Our target was the regulator of nucleoside diphosphate kinase from Planctomycetota: MSARMITITRTDLHRLTEILDSELTLAIVGQRAHLRELRENLQRATVVESPDMLPDVVTMNSTVYVHDLDRSETDVYTLVYPEEACIAEGKLSILSPLGVEILGRRVGEAVTVHVLDRESRKRIDKLSFQPERVGAFHL

The starting binder was a nanobody of 117 residues: QLQLVESGGGLVQAGGSMRLSCAASGFTFVLTMGWHRQAPGKQRELVAKIYAKFTRYDDSVKGRFTISRDNTKNTVYLQMNSLKVEDTAVYYCAAAVFVGYDLEDYWGQGTQVTVSS

The site took in a helical stretch of the target around Leu24 and Ile28, an acidic patch at Glu83 and Glu84, and a strand carrying Val115. All three of the nanobody's binding loops, the CDRs, met this surface. Numbering here is sequential along each chain and follows no antibody scheme. Every structure and binding outcome was computed, and none was measured. Each candidate was compared with the best design so far, which I'll call the reference.

We began in CDR2, with phenylalanine in place of Lys49. The lysine lay against target Glu83 and hydrogen-bonded to the backbone of target Ala85. The thing to know about this substitution is that it was predicted to weaken the interaction greatly. No reliable pose emerged, perhaps because a nonpolar ring could not supply that hydrogen bond.

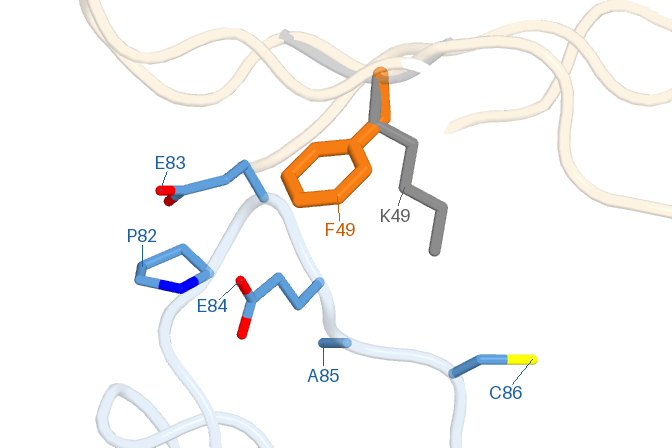
Phenylalanine (orange) in place of Lys49 (gray), laid onto the earlier pose, with target residues Pro82 to Cys86 in blue. These views use one predicted model apiece and draw its polar contacts as dashes; only those that persist from model to model count as bonds in the text.

Next came phenylalanine in place of Tyr51, a CDR2 residue that touched target Leu24, Pro82, Glu83 and Leu95 and hydrogen-bonded to Thr25. With this on the binder, predicted binding was far down against the reference. The complex could not be modeled with confidence. Only a hydroxyl had been removed, which suggested that the bond to Thr25 mattered.

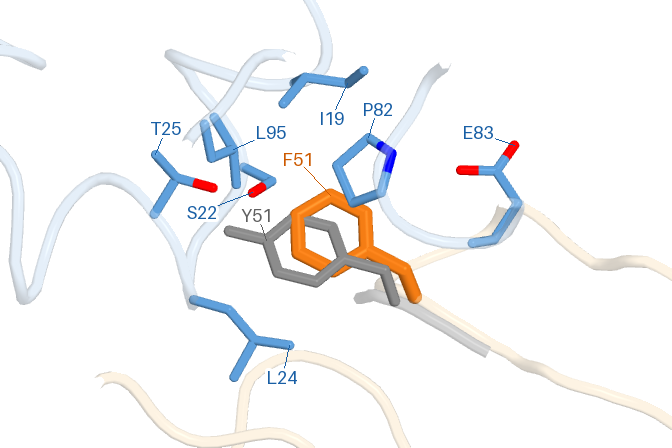
Phenylalanine in place of Tyr51, with target Leu24, Thr25, Pro82 and Leu95.

In CDR1, a candidate had tryptophan in place of Leu31, which rested on target Ile28. Here's the takeaway: computed binding deteriorated sharply. There was no trustworthy pose to inspect, but the bulky indole may have been too much for a space that suited leucine.

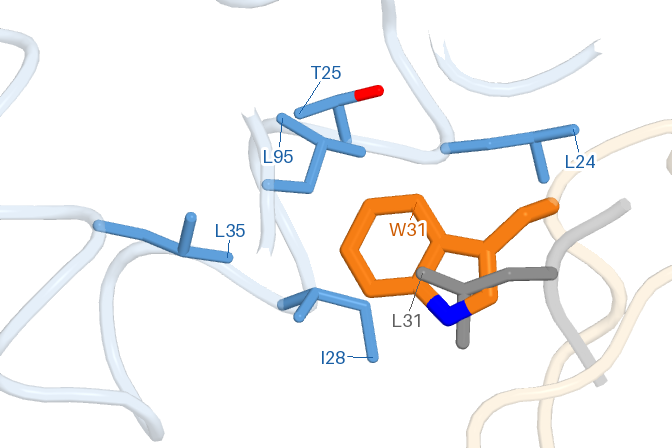
Tryptophan in place of Leu31, with target Leu24, Ile28 and Leu35.

Over in CDR3, Asp105 only grazed target Cys86 and Ile87. What was modeled in this case was alanine in its place, and it appeared to impair binding severely. The binder could no longer be placed reliably, and such faint contacts did not explain so large a loss.

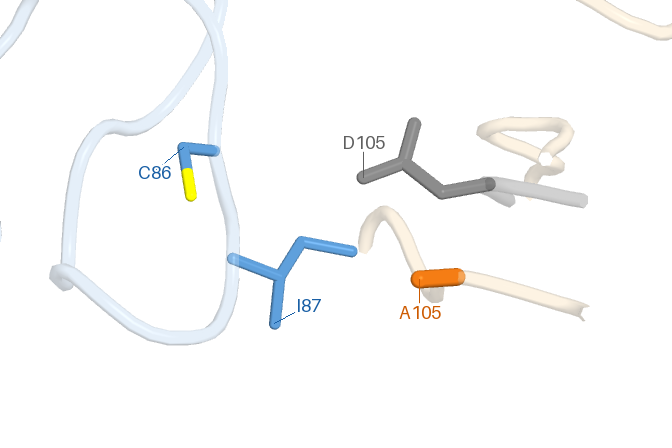
Alanine in place of Asp105, with target Cys86 and Ile87.

The same loop then took leucine in place of Tyr101, whose ring lay against target Val115 and Leu116. This made predicted binding little different, so the reference stayed. The leucine kept the contact with Val115, and a smaller hydrophobic side chain was apparently enough there.

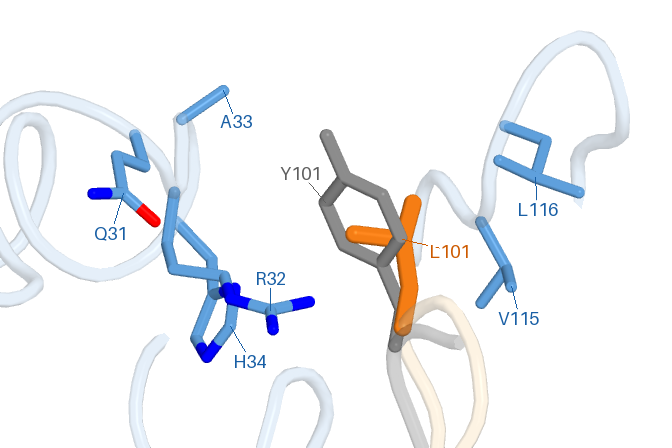
Leucine in place of Tyr101, with target Arg32, Val115 and Leu116.

Nearby came isoleucine in place of Leu103, which just brushed target Ser93. In the prediction, this candidate seemed to bind more strongly than the reference, and it became the new reference. The isoleucine settled against target Leu95 and Ser96. It is the same size as leucine but branches closer to the backbone, so the gain probably came from shape.

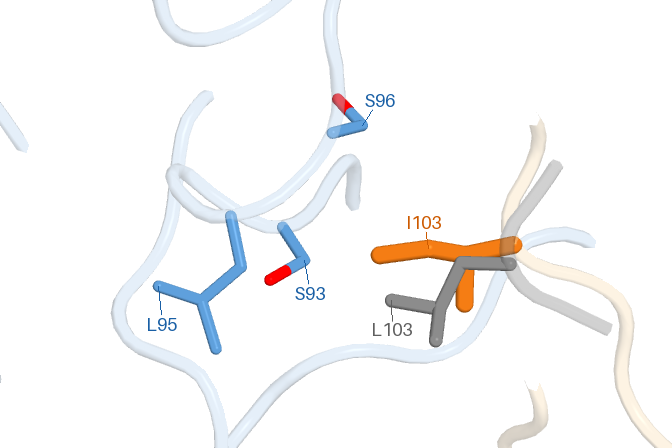
Isoleucine in place of Leu103, with target Ser93, Leu95 and Ser96.

With Ile103 on board, leucine in place of Tyr101 came up again, the tyrosine still touching target Val115 and Leu116. The thing to know this time is that it strengthened the modeled interaction, and it too was carried forward. Leu101 met target Val113 and Val115, and its backbone hydrogen-bonded to that of target Leu98. Binder Asp102 and Glu104 gained contact with target Ile87, while binder Gly100 lost its backbone bond to target Arg32. Ile103 had plausibly let the loop sit differently, so a substitution that is neutral in one background can help in another.

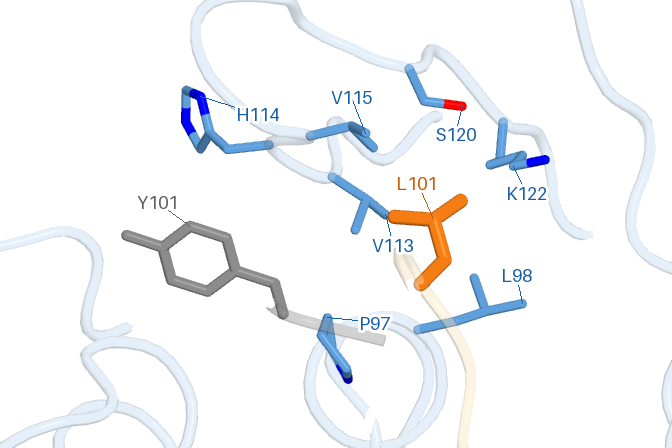
Leucine in place of Tyr101, the old binder laid onto the new pose, with target Leu98, Val113 and Val115.

Back in CDR2, we had histidine in place of Arg56. The arginine lay along target Glu83 and Glu84, close to the positive charge of target Lys91. With histidine on the binder, computed binding was flat, and the arginine stayed. Histidine touched the same glutamates, and any relief from repulsion may have been offset by weaker attraction to them.

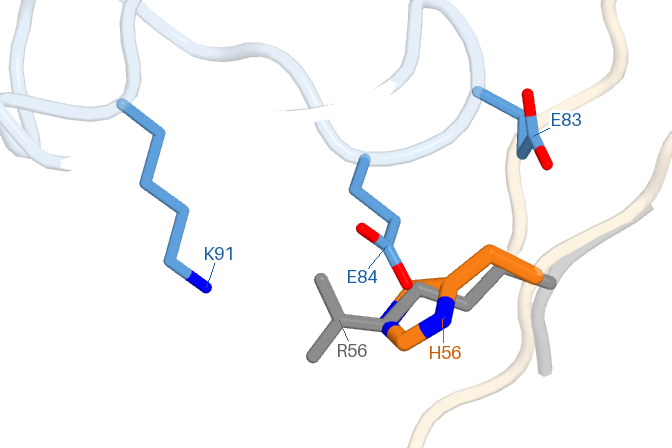
Histidine in place of Arg56, with target Glu83, Glu84 and Lys91.

Then came asparagine in place of Lys49, the binder residue that met target Glu83 and bonded to the Ala85 backbone. The takeaway here: predicted binding held about steady, and the reference was unchanged. Asparagine touched Glu83 and bonded to that residue's backbone instead. Among other shifts, binder Asp105 gained a bond to the target Ile87 backbone, while binder Leu101 lost its bond to target Leu98. Position 49 seemed to need a hydrogen bond more than a charge.

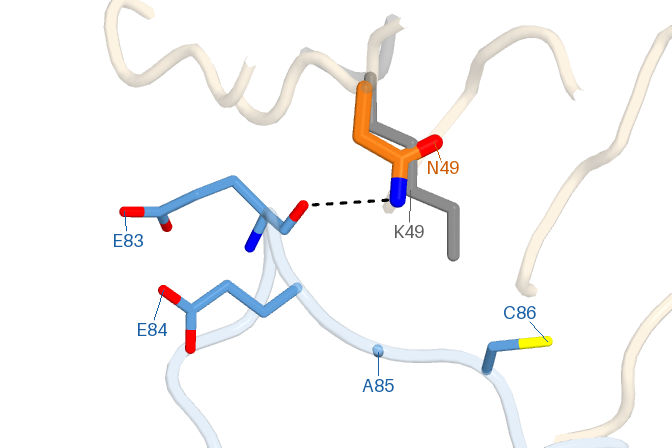
Asparagine in place of Lys49, with target residues Glu83 to Cys86.

Phe54, also in CDR2, sat against target Glu18, Ile19 and Glu83. Tyrosine was modeled in its place, and it appeared to impair binding greatly. The tyrosine reached target Arg15 and hydrogen-bonded to Glu18, which also formed a salt bridge with binder Lys53. But binder Phe29 lost target Leu24, and CDR3 lost its bond to target Leu98 and some contact with Ile87. Accommodating the hydroxyl may have shifted the binder at a cost to the other loops.

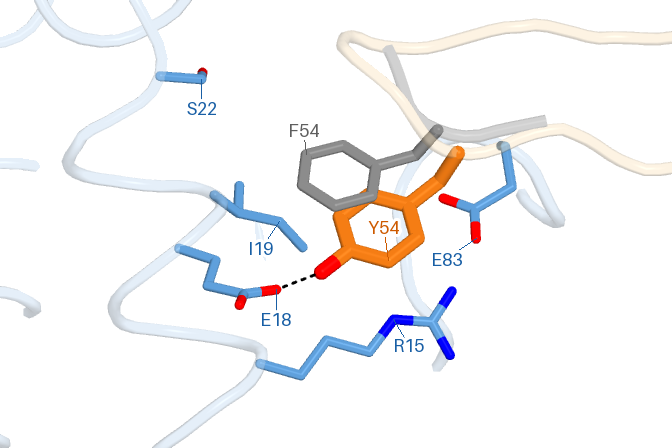
Tyrosine in place of Phe54, with target Arg15, Glu18, Ile19 and Glu83.

Another candidate put glycine in place of Lys49, removing the side chain that reached target Glu83 and Ala85. This made expected binding much weaker and left no dependable pose. Glycine, like phenylalanine and unlike asparagine, has no side-chain hydrogen bond to offer, which was a likely reason.

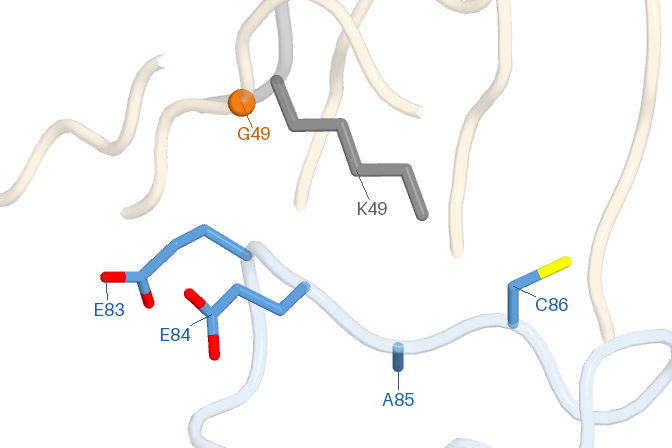
Glycine in place of Lys49, with target residues Glu83 to Cys86.

In CDR3, we had alanine in place of Gly100, which made only glancing contact with target Pro97. This candidate was predicted to bind less strongly than the reference. The alanine scarcely reached target Arg32 and Leu116, and neighboring Leu101 lost both its bond to target Leu98 and its contact with Val113. Glycine's backbone freedom may have helped hold that leucine in position.

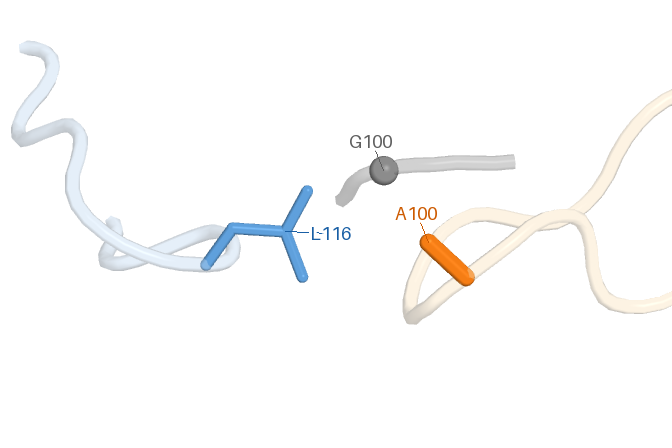
Alanine in place of Gly100, the old binder laid onto the new pose, with target Leu116.

Next was phenylalanine in place of Ala52, a CDR2 residue that lightly skimmed target Ser22 and Leu24. What you should know is that it weakened the computed interaction drastically. No convincing complex was found, so I can only infer that the ring lacked room.

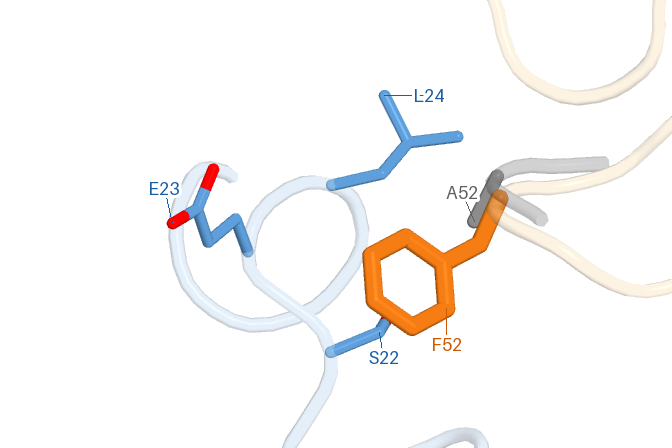
Phenylalanine in place of Ala52, with target Ser22, Glu23 and Leu24.

A further candidate had asparagine in place of Phe98, the CDR3 ring that leaned on target Ile28, Arg32 and His34. With this on the binder, predicted binding fell far below the reference. The pose became uncertain, probably because a small polar amide could not replace a broad nonpolar face.

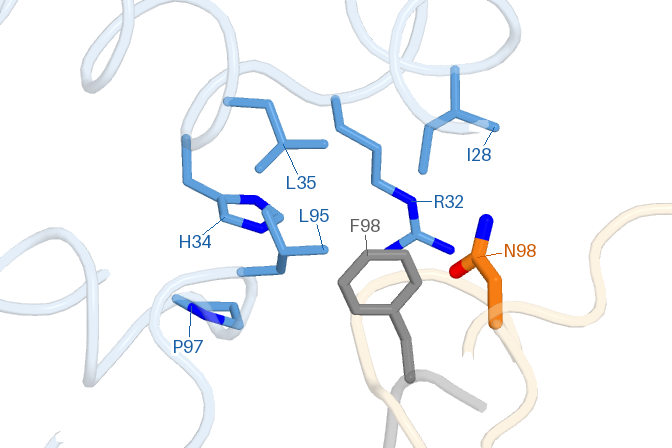
Asparagine in place of Phe98, laid onto the earlier pose, with target Ile28, Arg32 and His34.

Then came glutamine in place of Tyr51, which in this reference touched target Leu24, Pro82 and Leu95 and bonded to Thr25. Here the takeaway was that modeled binding deteriorated steeply, with no credible pose. Glutamine offered hydrogen bonding without a ring, and phenylalanine had offered the reverse, so this position seemed to need both.

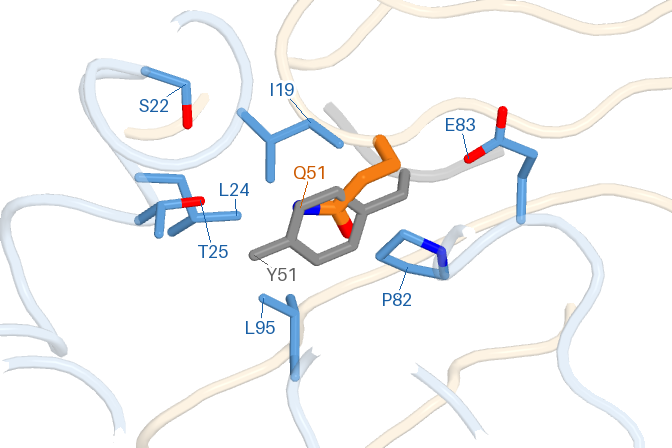
Glutamine in place of Tyr51, with target Leu24, Thr25, Pro82 and Leu95.

The best design overall carried isoleucine in place of Leu103 and leucine in place of Tyr101. It was predicted to bind far better than the start, though confidence in its interface was only moderate. This was its sequence: QLQLVESGGGLVQAGGSMRLSCAASGFTFVLTMGWHRQAPGKQRELVAKIYAKFTRYDDSVKGRFTISRDNTKNTVYLQMNSLKVEDTAVYYCAAAVFVGLDIEDYWGQGTQVTVSS

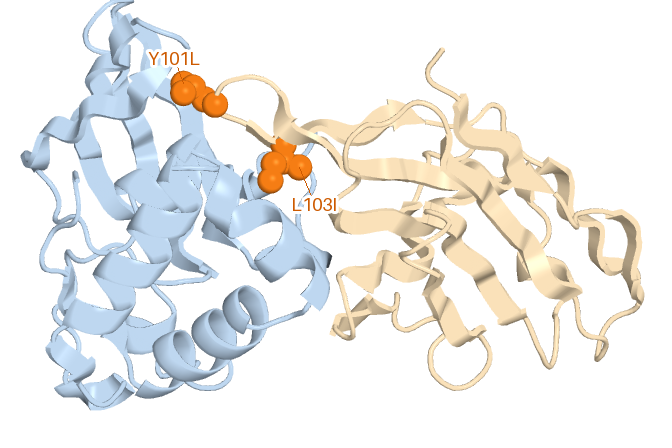
The whole final complex, with the target pale blue, the binder pale orange and the changed side chains, Leu101 and Ile103, as orange spheres.

So what did this target want from a binder? In CDR2, the predictions favored tyrosine at 51, with both ring and hydroxyl, and phenylalanine over tyrosine at 54. At 49 they favored a donor such as lysine or asparagine that could reach the target backbone around Glu83 and Ala85, while 56 accepted arginine or histidine. In CDR3, they favored phenylalanine at 98, glycine at 100, and isoleucine at 103 against target Leu95, paired with leucine at 101 against target Val113 and Val115. They argued against bulky rings at binder positions 31, 49 and 52, and against trimming Lys49 to glycine or Asp105 to alanine, however little that aspartate seemed to touch.